Target, DNA transformation protein TfoX1 from Mixta (possibly one domain of it): MDTQQRIAQSKAQLAALGNITVRSQFGGYSLAVEKVVFALIANGELYLRGCETLNSYIRISKQLLSPLVINKKGLPVILHYYHINEALWADRPLLIKLSKSSLALARQQKNARRNNVRVKDLPNMGVRMEMLLREIGINSVHALREAGAKDCWLRLRARNQHLGLNCLLALQGAISGHHQAALPAEVKEELRHWFYHTVNAGKGRHR

Starting design, a 72-residue minibinder: MSIDEKLAEALSALEAAIRQADDSPEFAEVAEYLLAKYRRQIETEASPAARRRLRRRLERVERLFRRKFPGR

A model of the two together, with the target as the first chain:
Amino acid sequence: MDTQQRIAQSKAQLAALGNITVRSQFGGYSLAVEKVVFALIANGELYLRGCETLNSYIRISKQLLSPLVINKKGLPVILHYYHINEALWADRPLLIKLSKSSLALARQQKNARRNNVRVKDLPNMGVRMEMLLREIGINSVHALREAGAKDCWLRLRARNQHLGLNCLLALQGAISGHHQAALPAEVKEELRHWFYHTVNAGKGRHR
Amino acid sequence: MSIDEKLAEALSALEAAIRQADDSPEFAEVAEYLLAKYRRQIETEASPAARRRLRRRLERVERLFRRKFPGR
Repeated sequence: MDTQQRIAQSKAQLAALGNITVRSQFGGYSLAVEKVVFALIANGELYLRGCETLNSYIRISKQLLSPLVINKKGLPVILHYYHINEALWADRPLLIKLSKSSLALARQQKNARRNNVRVKDLPNMGVRMEMLLREIGINSVHALREAGAKDCWLRLRARNQHLGLNCLLALQGAISGHHQAALPAEVKEELRHWFYHTVNAGKGRHR
Repeated sequence: MSIDEKLAEALSALEAAIRQADDSPEFAEVAEYLLAKYRRQIETEASPAARRRLRRRLERVERLFRRKFPGR
């Protein structure tokens, strides 16, 4: 079965997972739901992201489902995506069950990875800024994004009145995923205007 | 290989896997699905000559499954 036929078959038969999007990736194609990759297609074959439900099936059926091996710069790389054979294609309820489990694990892993990113690892941030934010109660990337750049900057400035516009831009860049110099011009201008209004309002104390 | 022989082998593999399984919700989910699938296949695809024997074997595996995963 050629790759385009396998793509069409996969989208049709796995539609219960949601809206499946396909992108060129890894010398083949990735299948995702809501930007979460759960499967790959390579050489006209479907490979499902490994999960405990799939491992249980392998143990029970004693079927050898080979992992996808790709060639990267002349070296074999084993991906943790496992071949969907004809027996699994013939059992649509089971294939859907396994695919849902792979998608659920992929979502969990993506969320865990996002939650494990530290503030120091964000653009414009470092260990010192992470420490300063922690002192004002901002202990995670999630907390930083929830508070927003203006609120964090005001709280930091309460502890160091010499913090300037560059710190505000750095915080916004960390939240939006930009180096501060690469912030959209309208974002920089809005923050610059807010900064001067806040600093130049005399005491800067309202509310 | 005949459908009767395939079902007998599948039931043997499932029985062995249940005996060795850890307490795993994922394992129990797959095992339960396969038990239901094999029951349907015994009743609709197995030869009449083998059906009673395969049914008895399935019921033994189901009893083992219920002992190992109570509440399912």

The target site comprises helical residues E52, T53, S56, Y57, R59, I60, S61, P93, L94 and K97, with K62 and D91 in loops. The binder faces it with helices 1 and 2. All structures and binding outcomes here are computed, and none comes from an experiment.

Each variant mutates one binder residue and is compared with the parent, the best design so far.

## Y33W

The binder's Y33, in helix 2, hydrogen-bonds to the target's D91 and lies against D91, P93, L94 and K97. What does the larger tryptophan do here?

Computed binding goes down sharply. The model cannot place this variant with confidence, so its contacts are unknown. The bulkier ring may not fit, and it lacks tyrosine's hydroxyl.

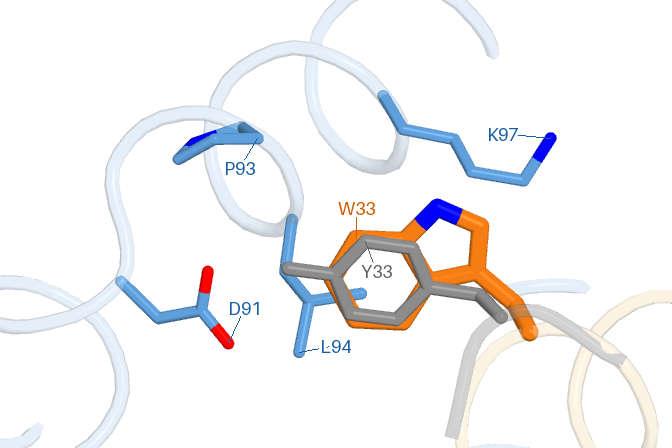
Y33W beside the target's D91, P93, L94 and K97, with the old side chain gray, the new one orange and target residues blue. Dashes in these pictures mark polar contacts in a single prediction; the description keeps to bonds found in a majority of the models.

## Y33F

Phenylalanine keeps Y33's ring but drops the hydroxyl that can bond to the target's D91. How does Y33F compare?

It scores far below the parent. F33 still meets P93, L94 and K97 but loses D91, and the binder's E26 loses the target's T53. The hydroxyl probably anchors this end of the interface.

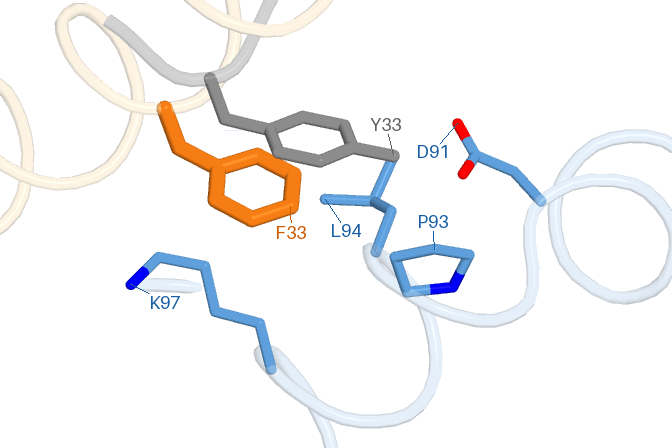
Y33F with the target's D91, P93, L94 and K97.

## A13N

A13, in binder helix 1, only grazes the target's I60 and K62. What happens with asparagine?

The variant is more likely to bind, by the model, and becomes the parent. N13 rests against K62. Its longer, polar side chain plausibly suits a charged loop residue that alanine could hardly reach.

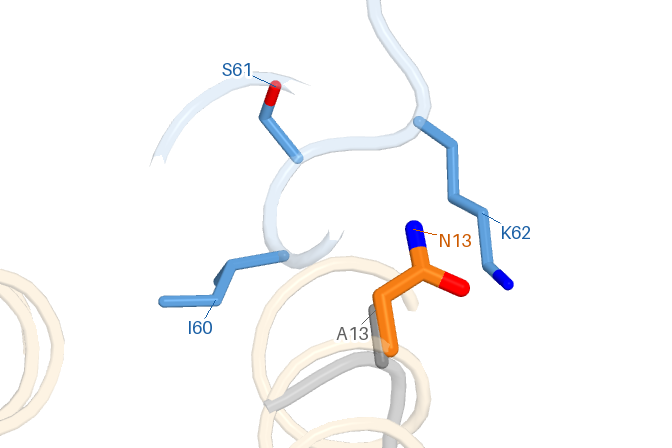
A13N with the target's I60, S61 and K62.

## V61I

The binder's V61, in helix 3, has no lasting contact with the target. Does the slightly larger isoleucine matter?

Predicted affinity is essentially unchanged, and the parent stays. I61 also sits away from the target, which probably explains why this conservative swap has little effect.

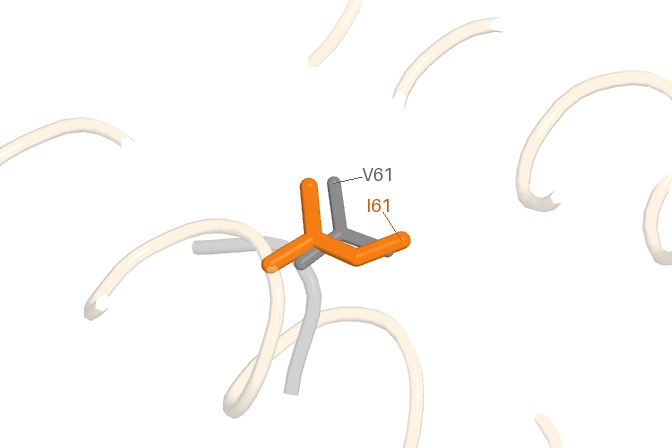
V61I, with no target residue near enough to draw.

## Q20A

Q20, in binder helix 1, does not consistently touch the target. What follows from trimming it to alanine?

Q20A is predicted to be tolerated, without a gain, and is not kept. A20 forms no stable contact either, suggesting that the glutamine adds little to the interface.

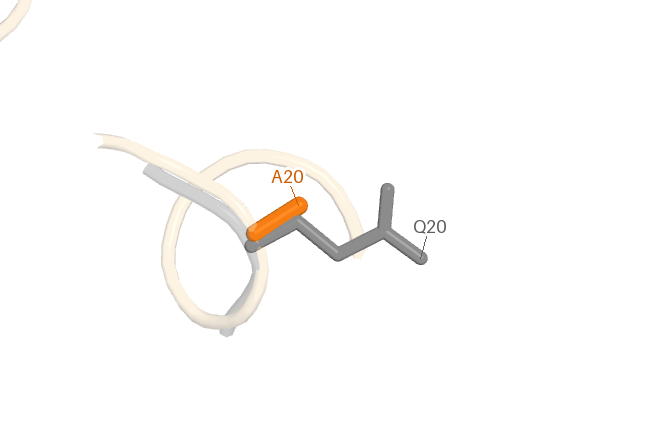
Q20A, with no target residue in range.

## N13H

The binder's N13 leans on the target's K62. How does histidine fare in its place?

It scores about level with the parent, so asparagine remains. H13 touches K62 too. Reaching that lysine may matter more than which of these polar side chains does it.

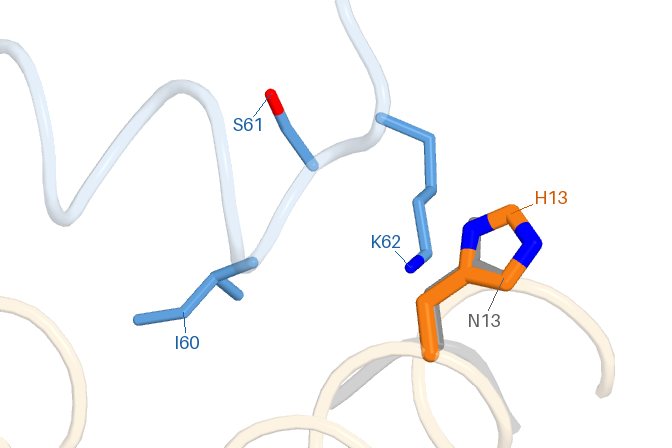
N13H with the target's I60, S61 and K62.

## A17I

A17, in binder helix 1, sits against the target's I60. What does a larger, branched hydrophobic residue do?

Computed binding hardly moves, and the mutation is left behind. I17 touches S56, R59 and I60, but the binder shifts. Its E9 reaches K62, and N13 trades K62 for hydrogen bonds to the backbone of R59 and I60. Meanwhile, the binder's E26 loses E52 and its F27 loses I60. Gains and losses seem to cancel.

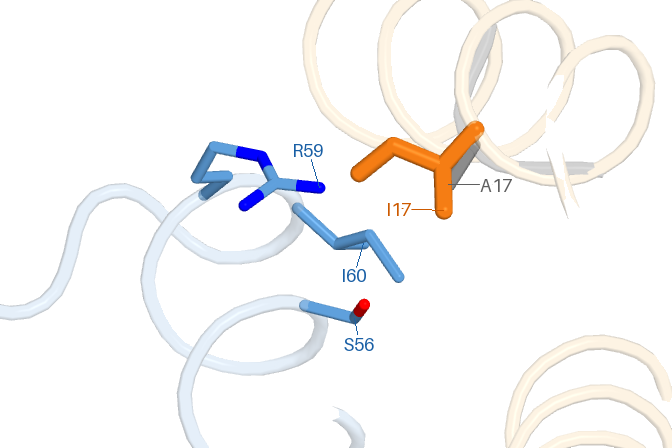
A17I with the target's S56, R59 and I60, the old binder superimposed on the new pose.

## E26L

E26, in binder helix 2, lies against the target's E52 and T53. What if it becomes the hydrophobic leucine?

Predicted affinity is much lower. L26 keeps E52 but loses T53, and a new hydrogen bond from the binder's S24 to E52 does not compensate. The lost fit against T53 may contribute.

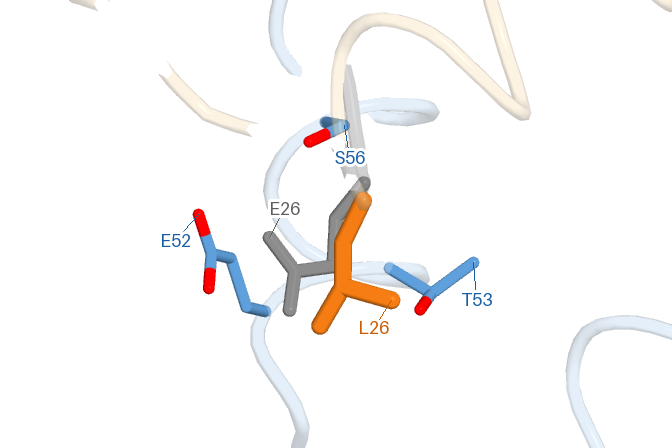
E26L with the target's E52, T53 and S56.

## Q20N

The binder's Q20 has no regular partner on the target. Does shortening it to asparagine change anything?

The variant is about as likely to bind as the parent, by the model, and is not adopted. Like A20, N20 makes no persistent contact, consistent with a position outside the interface.

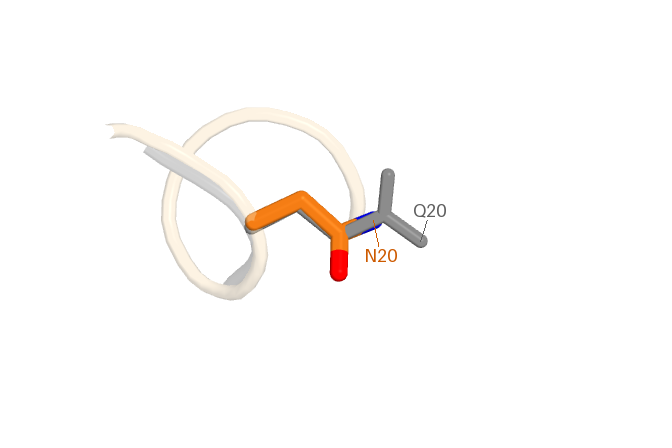
Q20N, with no target residue close enough to show.

## Y33F with N13 present

The parent now carries N13, and its Y33 still bonds to the target's D91 and touches P93, L94 and K97. How does Y33F fare in this background?

Computed binding again goes down steeply. F33 loses D91 while keeping its other partners. This time no other contact is lost, strengthening the inference that the hydroxyl matters.

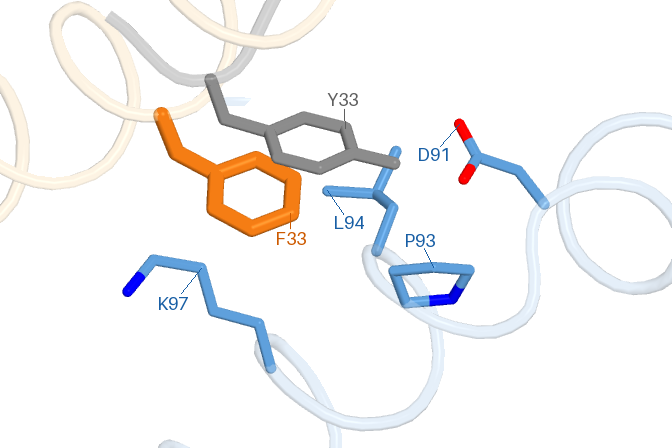
Y33F in the N13 parent, with the target's D91, P93, L94 and K97.

## E29P

E29, in binder helix 2, touches the target's K97 and forms a salt bridge with it. What is the effect of proline?

E29P is predicted to be damaging. P29 still touches K97, but the salt bridge is gone and the pose moves. The binder's E9 gains a salt bridge to K62, and N13 leaves K62 to bond with R59's backbone. The binder's E26 and V30 lose E52 and S56, respectively. Either the missing charge or proline's tendency to distort helices could be responsible.

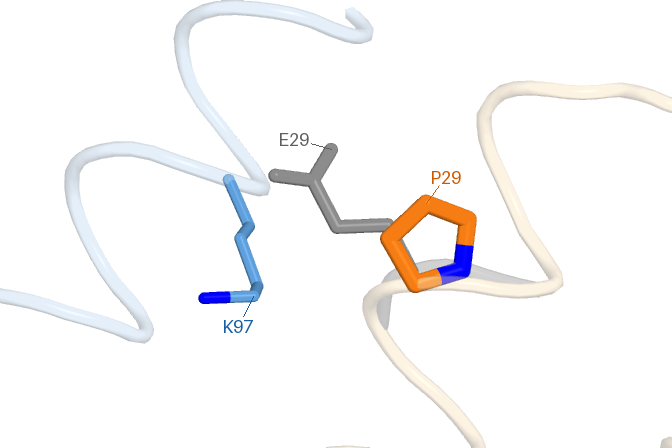
E29P with the target's K97, the old binder overlaid on the new pose.

## E26N

The binder's E26 contacts the target's E52 and T53. How does the shorter, neutral asparagine compare?

It scores below the parent. N26 touches E52 and hydrogen-bonds to T53, but that bond apparently cannot replace the way glutamate packs there.

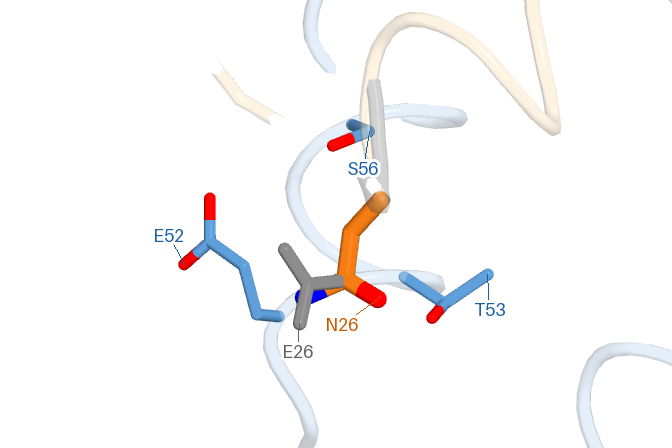
E26N with the target's E52, T53 and S56.

## E26K

The binder's acidic E26 sits against the target's T53 and the equally acidic E52. What does reversing its charge with lysine do?

Predicted affinity is lower. Although opposite charges might be expected to attract, K26 touches E52 without forming a salt bridge. It also loses T53, which may be the cost.

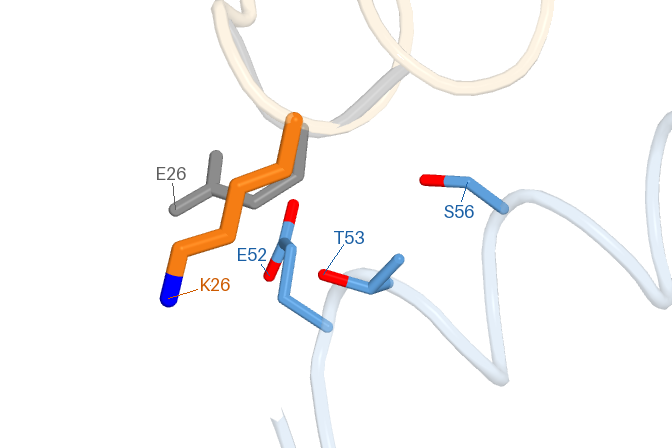
E26K with the target's E52, T53 and S56.

## E26M

Methionine is flexible and close to glutamate in length, but uncharged. What happens when it replaces the binder's E26 against the target's E52 and T53?

The variant is less likely to bind, by the model. M26 retains only E52. Every replacement tried here gives up both the negative charge and the packing against T53, so either could matter.

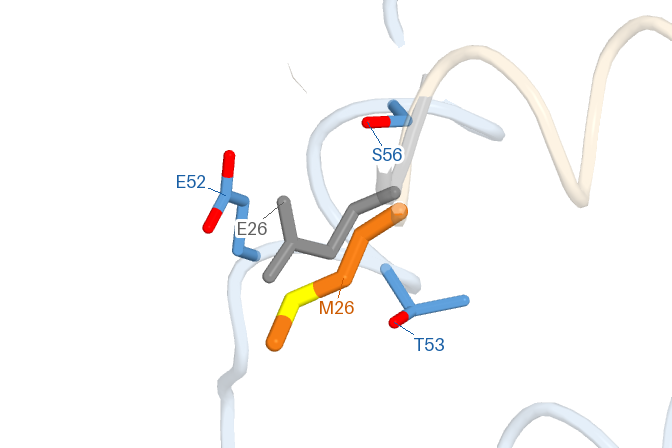
E26M with the target's E52, T53 and S56.

## L14M

L14, in binder helix 1, presses on the target's I60. How does methionine do here?

L14M is predicted to be advantageous and joins N13 in the new parent. M14 touches the same I60, so the contacts do not explain the gain. Its flexible, unbranched chain may fit that hydrophobic residue more closely.

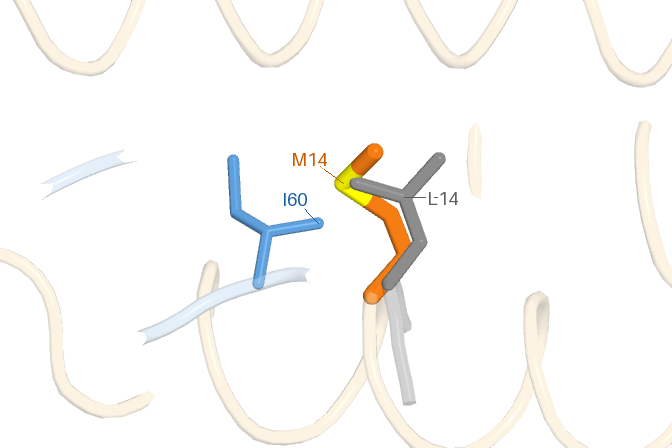
L14M with the target's I60.

## F27N

F27, in binder helix 2, covers the target's S56 and I60, and makes a backbone hydrogen bond to S56. What does the small, polar asparagine do?

The variant scores far below the parent. N27 keeps the backbone bond and adds hydrogen bonds to S56 and R59, but loses the ring's packing. The binder's K37 settles against D91, while its Y33 loses K97 and L34 loses I60. Polar bonds seem a poor substitute for covering I60.

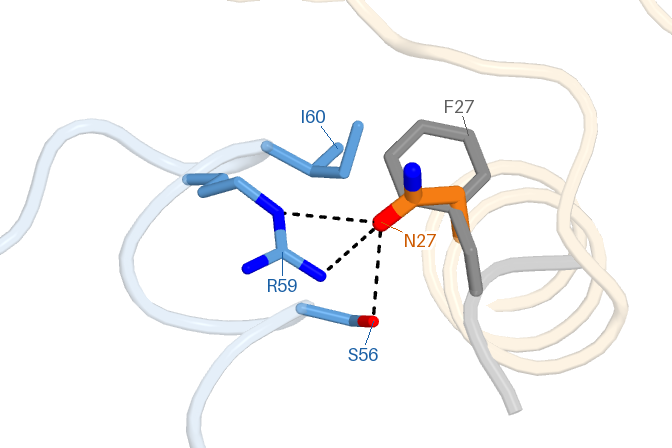
F27N with the target's S56, R59 and I60.

## L34R

L34, in binder helix 2, also touches the target's I60. What comes of placing a positively charged arginine there?

The variant is much less likely to bind, by the model. R34 forms a salt bridge with the target's D91 but abandons I60. The lost hydrophobic contact probably outweighs the new charge pair.

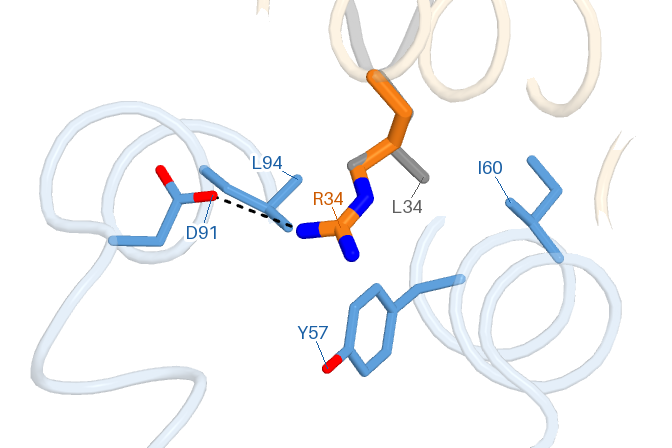
L34R with the target's Y57, I60, D91 and L94.

## The overall result

The best design carries A13N and L14M. It scores far above the starting design, and its interface is predicted with confidence.

Final design: MSIDEKLAEALSNMEAAIRQADDSPEFAEVAEYLLAKYRRQIETEASPAARRRLRRRLERVERLFRRKFPGR

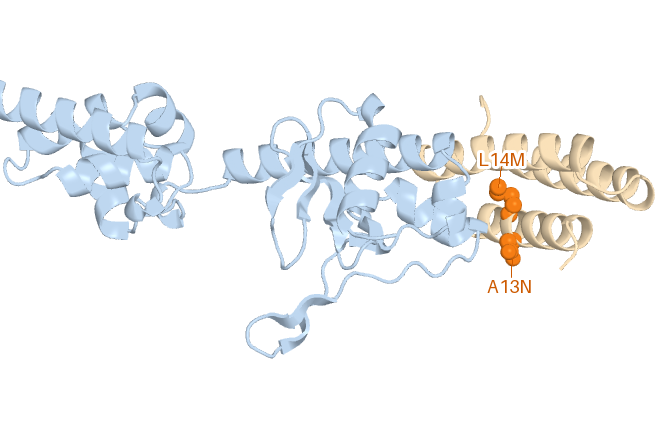
The final complex, with the target pale blue, the binder pale orange and side chains that differ from the start as orange spheres.

## What this target wants

The predictions favor a hydrophobic cluster around the target's I60, made of the binder's M14, A17, F27, V30 and L34. Methionine is preferred to leucine at 14, and isoleucine at 17 adds nothing. V30, which also touches T53, S56 and Y57, is untested.

Around that cluster, they favor tyrosine at binder position 33, bonding to D91, and glutamate at 26, against E52 and T53. Asparagine or histidine at 13 reaches K62. The binder's E29 and K37 pair with the target's K97 and D91, though neither salt bridge is tested in isolation. Binder positions 20 and 61 tolerate the mutations tried.

The model argues against replacing the binder's Y33 or E26, putting proline at 29, or trading hydrophobic contact at 27 or 34 for hydrogen bonds or a salt bridge.